Designing a nanobody against a bacterial iron-sulfur cluster assembly protein

A lone tryptophan sits in a loop near the C-terminus of the target, a bacterial iron-sulfur cluster assembly protein. The binder is a 118-residue nanobody, with three variable loops called CDR1, CDR2 and CDR3. All structures and binding outcomes here are computer predictions, not measurements.

Target: MSESISREEVLETLKKVRHPEIARTLVELGMIRDVEVDGGTVTVTMALPFPTVPIQDYLAQIVIDAVSESSDELKVKVEFVEMTPEEKANFFKMAREGWIGPI

Starting nanobody: QVQLVESGGGLVQAGGSLRLSCAASGSSGPISKMGWYRQAPGKERELVAAIYFNYGPIYYADSVKGRFTISRDNAKNTVYLQMNSLKPEDTAVYYCAASLIWTRQTYWGQGTQVTVSS

Predicted structure:
């Protein structure tokens, strides 16, 4: 049996995870909707600005890697939902502010 | 390791339109941003338009707002620049530029000449 991890521990870990393109964390961007912990399974619900995003598998893997760092035996799943219009507006504002370099 | 191929430049009369295309290939990772710079004779290269390739937020230089439109086709790793209401001042070599996620390095195309005659 993998060692149990609390929802609060997962949330603290996710607060440190940076977006690969934007100079902000995933949490700052409003991309972490919810975390559920059920035994050795952690389910992270991510919010995206569109129903699908070309790099969403990359984003999921970043989250899985971060949460799995504490235990090899955790099962980590990522699910996606779409942002509300207000969440999208905030996401786009932060993306413009956190634009890394010129092209 | 990223190769950018521009097309669509040429000679056009003032008030006319051109559409530039830039296709990216050879990338070992996902594209982050793509866009267009231009350089006129005797001037510094300037950023004309750029797009977050994955999300769509867009930048335009003030001098082209309302006349130029950048767009993307993620399936083809391609960005387009629709240039309408062209002016002689738009005459320049237009360079496609791209970056990958995780990197700050800019990759450049060879450039395509746009000439707007009065």
């Amino acid at each position: 049996m993998s060692e149990s991890i609390s929802r609060e521990e997962v949330l603290e870990t996710l607060k440190k995870v940076r977006h690969p393109e934007i100079a902000r964390t995933l949490v700052e961007l409003g991309m972490i909707r919810d975390v559920e912990v059920d035994g050795g399974t952690v389910t992270v619900t991510m919010a995206l600005p569109f129903p699908t995003v070309p790099i969403q598998d990359y984003l999921a893997q970043i989250v899985i890697d971060a949460v799995s760092e504490s235990s090899d035996e955790l099962k980590v799943k990522v699910e996606f939902v779409e942002m509300t219009p207000e969440e999208k507006a905030n996401f786009f504002k932060m993306a413009r502010e956190g634009w890394i370099g010129p092209i | 390791q990223v190769q950018l191929v521009e097309s669509g430049g040429g000679l056009v009369q003032a008030g006319g339109s051109l559409r530039l295309s830039c296709a990216a290939s050879g990338s070992s990772g996902p594209i982050s941003k793509m866009g267009w710079y231009r350089q006129a004779p005797g001037k510094e290269r300037e950023l004309v338009a750029a797009i977050y390739f994955n999300y769509g937020p867009i930048y335009y230089a003030d001098s082209v707002k309302g006349r130029f439109t950048i767009s993307r086709d993620n399936a083809k790793n391609t960005v387009y620049l629709q240039m309408n209401s062209l002016k002689p001042e738009d005459t320049a070599v237009y360079y496609c530029a791209a970056s990958l996620i995780w990197t700050r390095q800019t990759y450049w195309g060879q450039g395509t000449q746009v000439t707007v005659s009065s």

Both chains are numbered sequentially, without an antibody numbering scheme. Every mutation is in the nanobody, and each variant is built on and compared with the template, the best design so far.

Q: What does P57L/W102L/T106V do to the starting design?

A: The start has no dependable placement, so its contacts are unknown. The modelled interface improves, and this variant becomes the template. In CDR2, L57 lies against target F92, A95, R96 and W99. In CDR3, L102 meets target Y58 and V106 meets target I103. Aliphatic side chains plausibly suit these largely nonpolar surfaces, though no single mutation can be credited.

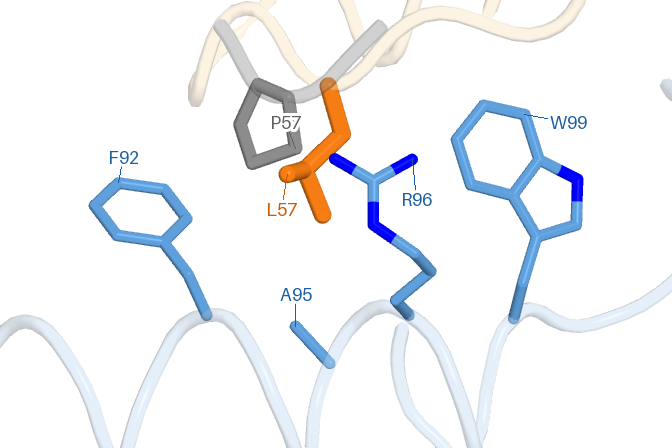
P57L beside target F92, A95, R96 and W99, with the old side chain gray, the new one orange and target residues blue. In every panel, a dashed line is a polar contact in that particular model; the text goes by what most predictions agree on, which may be fewer bonds.

Q: How does K33R/S99R fare?

A: K33 in CDR1 rests on target W99, P102 and I103 and hydrogen-bonds to the target's I100 backbone. S99 in CDR3 also touches target I103. The variant is predicted to bind worse and has no reliable pose. Either arginine may crowd the target's tail.

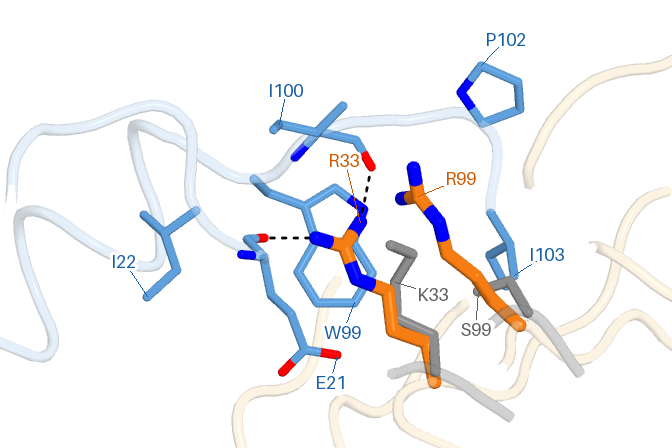
K33R/S99R with target E21, I22, W99, I100, P102 and I103.

Q: What about A50Y/V106I?

A: A50 in CDR2 and V106 both contact target I103. The modelled interface deteriorates, leaving the placement uncertain. Enlarging both neighbours at once may leave that isoleucine too little room.

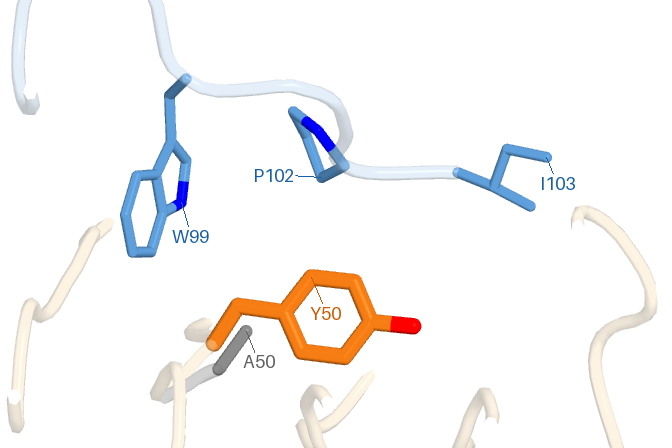
A50Y near target W99, P102 and I103.

Q: What follows from S32T/I58L?

A: S32 in CDR1 hydrogen-bonds to target E21, while I58 in CDR2 only grazes target W99. Predicted binding is worse, with no trustworthy pose. Both mutations are conservative, and the contacts do not show which is responsible.

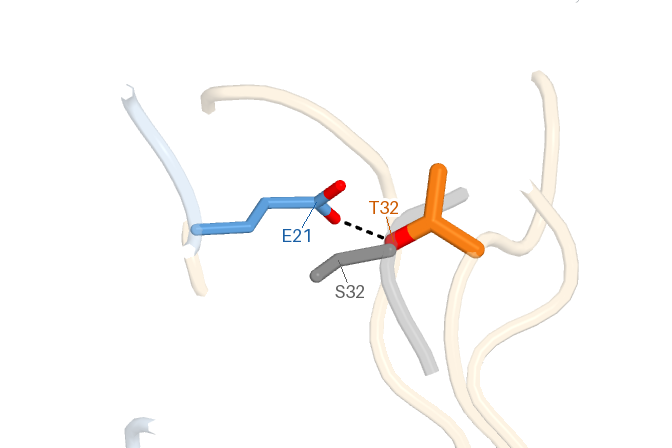
S32T next to target E21.

Q: What happens with K33Q alone?

A: This replaces the lysine that lies on target W99 and bonds to the target's I100 backbone. The modelled interface deteriorates and no clear pose remains. Glutamine can donate hydrogen bonds, but probably lacks the reach and charge that lysine supplies.

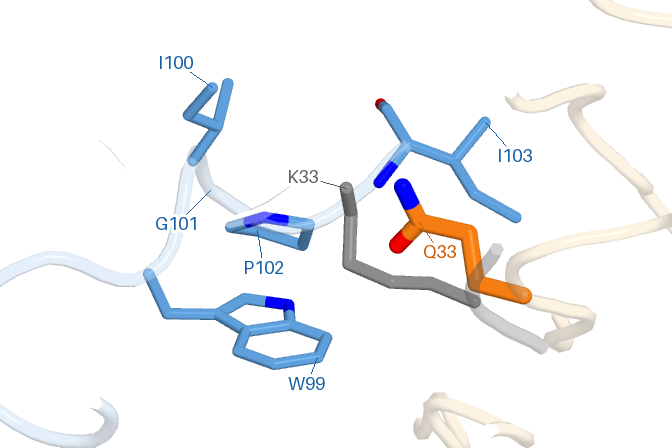
K33Q with target W99, I100, G101, P102 and I103.

Q: How does I58W compare?

A: The old isoleucine makes only glancing contact with target W99. The variant is predicted to bind worse, and cannot be placed with confidence. A bulky indole may not fit this edge of the interface.

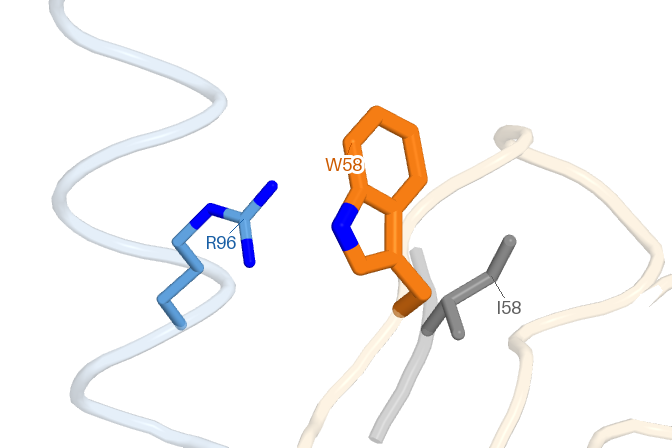
I58W near target R96.

Q: What comes of A50V/Y52W/Y55F, all in CDR2?

A: A50 touches target I103. Y52 lies against target I22 and W99 and bonds to the target's E21 backbone. Y55 bonds to target H19 and contacts target I22, P49, V53 and F91. The modelled interface deteriorates, without a settled pose. Both tyrosine hydroxyls go and two positions grow, so the cause cannot be isolated.

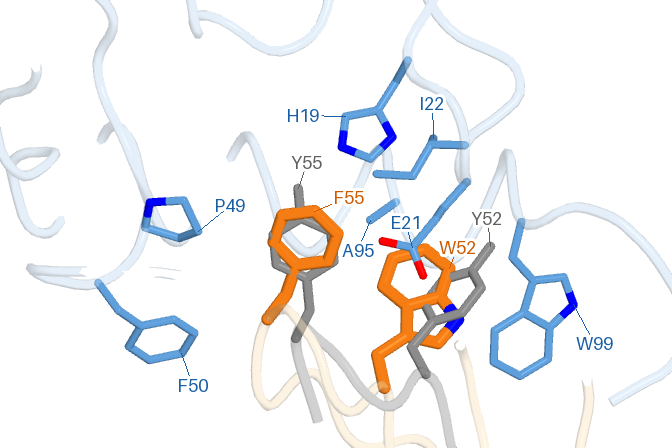
Y55F and Y52W with target H19, E21, I22, P49, F50, A95 and W99.

Q: And Y55I by itself?

A: This removes the ring that bonds to target H19 and reaches target F91 and its neighbours. Predicted binding is about the same, so the template stays. Of those partners, the isoleucine keeps only F91. Nanobody A50 and Y59 gain contact with target W99, while nanobody I101 loses target Y58. The gains may offset the losses, and the H19 bond appears dispensable.

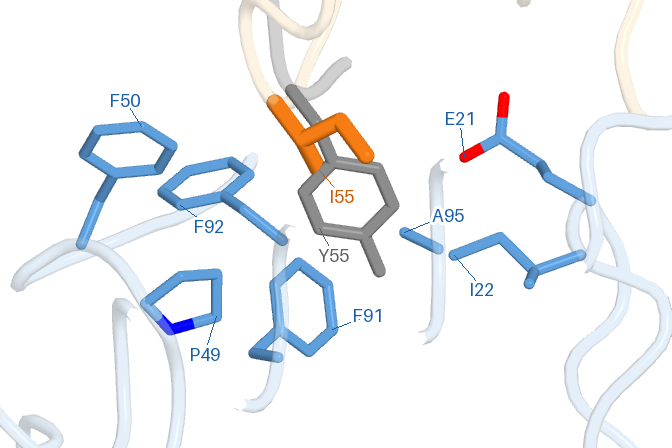
Y55I among target E21, I22, P49, F50, F91, F92 and A95.

Q: What is the effect of G35S?

A: G35, at the end of CDR1, just brushes target I103. The modelled interface deteriorates sharply, and no credible pose survives. Glycine's lack of a side chain may leave space that the target's last residue needs.

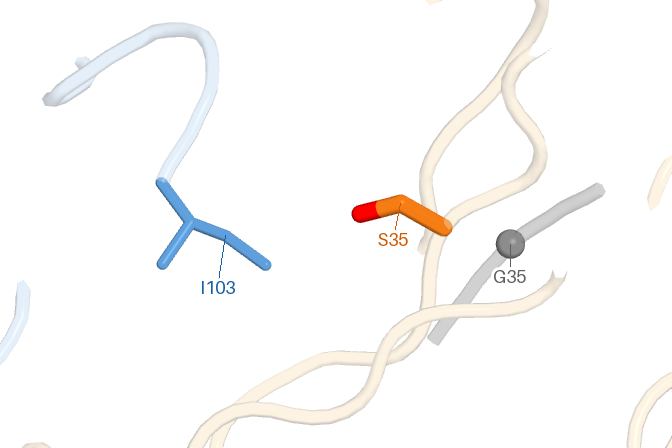
G35S beside target I103.

Q: What does I101R do?

A: I101 in CDR3 touches target P20, E21, I55 and Y58. The modelled interface scarcely changes in quality, and the template is kept. The pose shifts, with arginine touching only target I55. Nanobody L47 and A50 gain target W99, S32 loses its bond to target E21, and K33 trades the target's I100 backbone for that of E21. The rearrangement seems to compensate for lost packing.

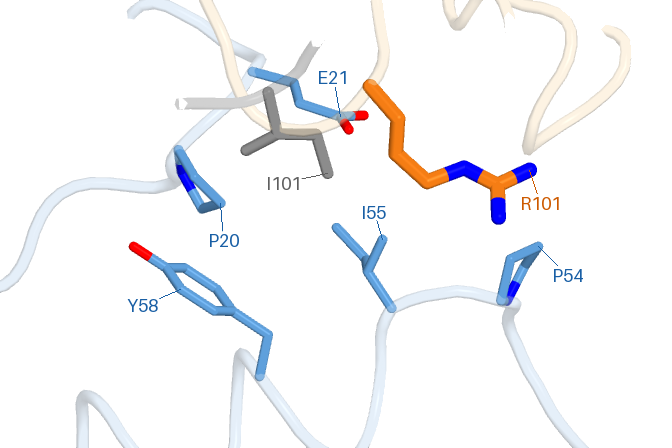
I101R with target P20, E21, P54, I55 and Y58.

Q: How does N54F turn out?

A: N54 in CDR2 hydrogen-bonds to target E21 and rests against target P54 and I55. The variant is predicted to bind worse, with its placement in doubt. Phenylalanine cannot make that bond and probably crowds the glutamate.

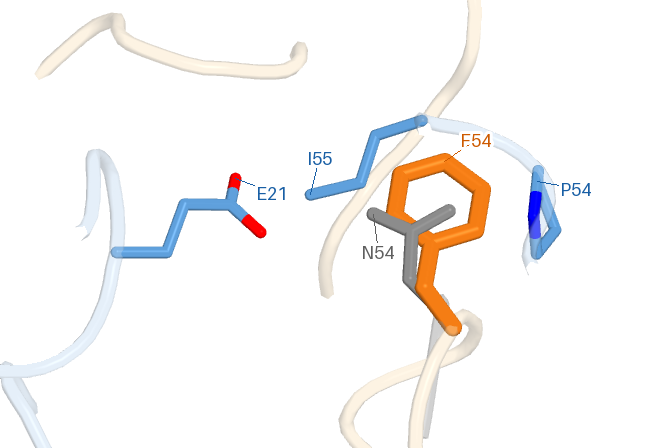
N54F near target E21, P54 and I55.

Q: What about I58T?

A: Again, the isoleucine barely reaches target W99. The modelled interface improves, making this the template. The backbone of T58 hydrogen-bonds to target R96. Nanobody Y52 moves its bond from the target's E21 backbone to that of A95, A50 switches from target I103 to W99, and L57 leaves target W99. A smaller, polar side chain may let CDR2 settle against the target's helix.

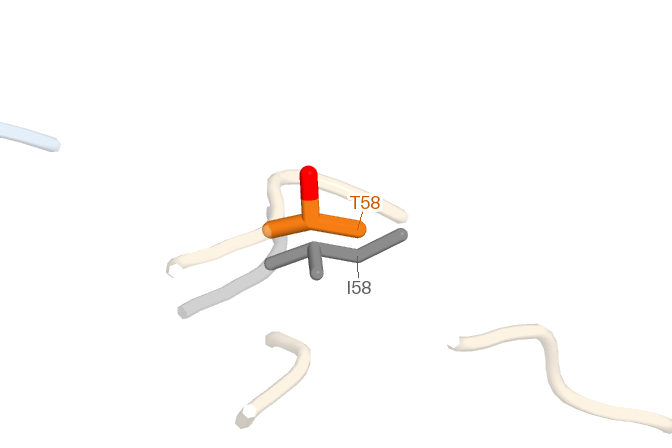
I58T, with no target residue close enough to be drawn.

Q: What results from I31T/S32E/G35A?

A: In CDR1, I31 skims target E21, S32 bonds to it, and G35 grazes target I103. The variant is predicted to bind far worse and lacks a reliable pose. The new glutamate could repel target E21, and alanine could crowd position 35 as serine may, but their effects cannot be separated.

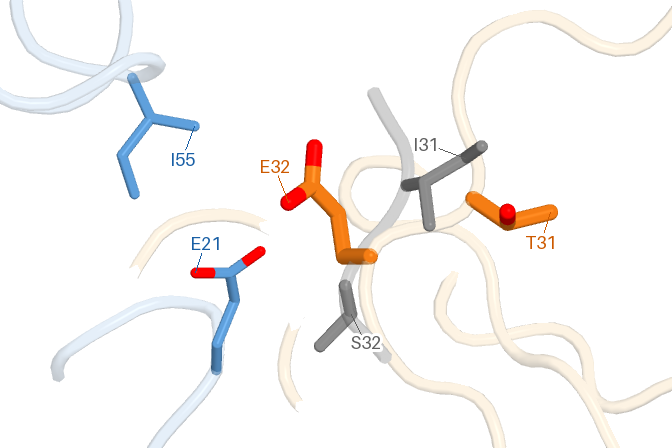
S32E and I31T with target E21 and I55.

Q: How does K33G/Y55F perform?

A: K33 holds target W99, I103 and the I100 backbone, while Y55 contacts target H19, P49, V53 and F91. The modelled interface deteriorates severely, with no definite pose. Since Y55I is tolerated and K33Q is not, losing the lysine is the likelier cause, though this is unproven.

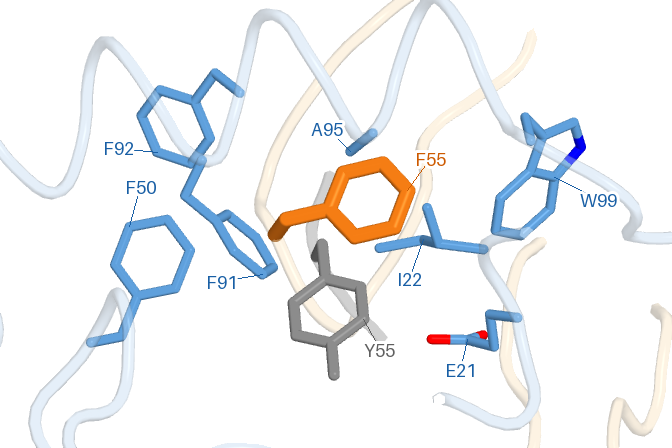
Y55F with target E21, I22, F50, F91, F92, A95 and W99.

Q: What does A50K/I101L bring?

A: A50 touches target W99, and I101 touches target P20, E21 and I55. The variant is predicted to bind better and becomes the template. K50 spans target W99 and I103, and L101 adds target Y58. Nanobody Y37 gains a bond to the target's P102 backbone, and K33 moves its bond from the target's I100 backbone to that of E21. Flexible lysine may fit where tyrosine and valine might not, perhaps attracted by the terminal carboxylate, but leucine could equally account for the gain.

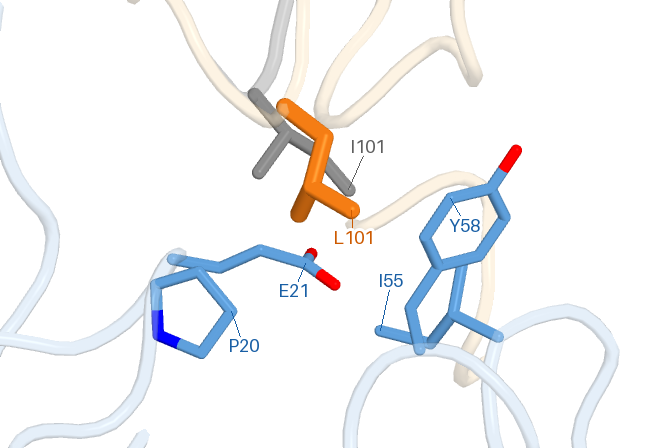
I101L among target P20, E21, I55 and Y58.

Q: What happens with F53I?

A: F53 in CDR2 has no consistent contact with the target. The modelled interface deteriorates. Isoleucine makes no lasting contact either. Nanobody K33 and Y37 lose their new bonds, while K33 and K50 gain bonds to the target's I100 and I103 backbone, respectively. These exchanges do not explain the decline; the ring may help shape CDR2.

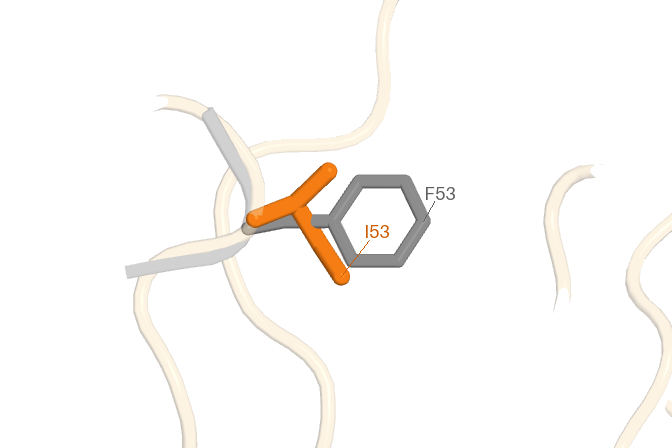
F53I, with no target residue near enough to be shown.

Q: And P30L?

A: P30 in CDR1 rests on target Y58. Predicted binding is better, so this becomes the template. L30 lies against target I55 instead. Nanobody K33 regains its bond to the target's I100 backbone and V106 reaches target P102, while Y37 loses its bond there. Leucine probably suits this nonpolar patch, and removing proline may relax the loop.

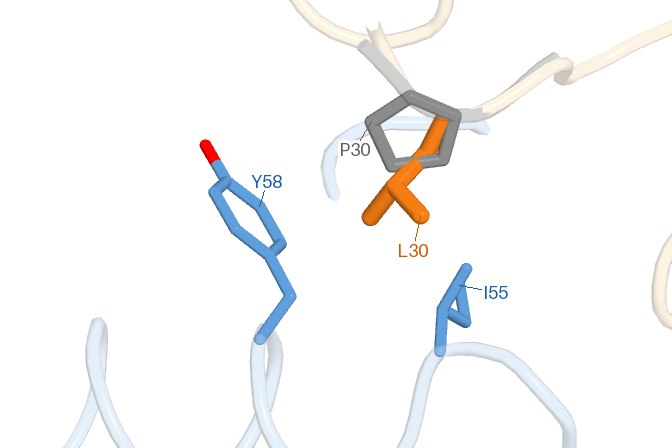
P30L beside target I55 and Y58.

The best design overall carries P30L/A50K/P57L/I58T/I101L/W102L/T106V. It is predicted to bind far better than the start, with a confidently modelled interface.

Final nanobody: QVQLVESGGGLVQAGGSLRLSCAASGSSGLISKMGWYRQAPGKERELVAKIYFNYGLTYYADSVKGRFTISRDNAKNTVYLQMNSLKPEDTAVYYCAASLLLTRQVYWGQGTQVTVSS

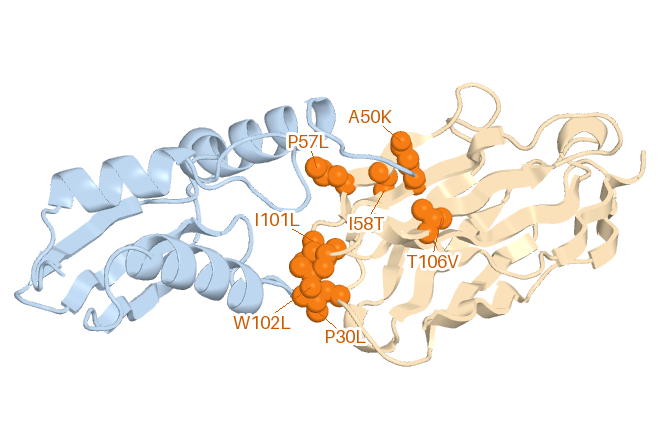
The whole final complex, with the target pale blue, the nanobody pale orange and side chains that differ from the start as orange spheres.

Q: What does this target want from a binder?

A: The predictions favor enclosing the target's tail, from W99 to I103, with nonpolar surface while offering hydrogen bonds to its backbone. Nanobody K33 and K50 do both, supported by Y52 and Y59 on the tryptophan and by Y37, A97, S99 and V106 around the isoleucine, with glycine retained at 35. For target E21, they favor small hydrogen-bond donors, nanobody S32 and N54.

Leucines at nanobody positions 30, 101 and 102 cover the patch around target I55 and Y58. L57 lies on the helix bearing target F92, A95 and R96, with the small, polar T58 beside it. Nanobody positions 55 and 101 each tolerate a quite different side chain.

The predictions disfavor replacing nanobody K33, adding a side chain at 35, putting a large ring at 54 or 58, and exchanging F53 for isoleucine, even though it makes no steady contact. An acidic residue facing target E21 also looks risky, although it appears only alongside other mutations.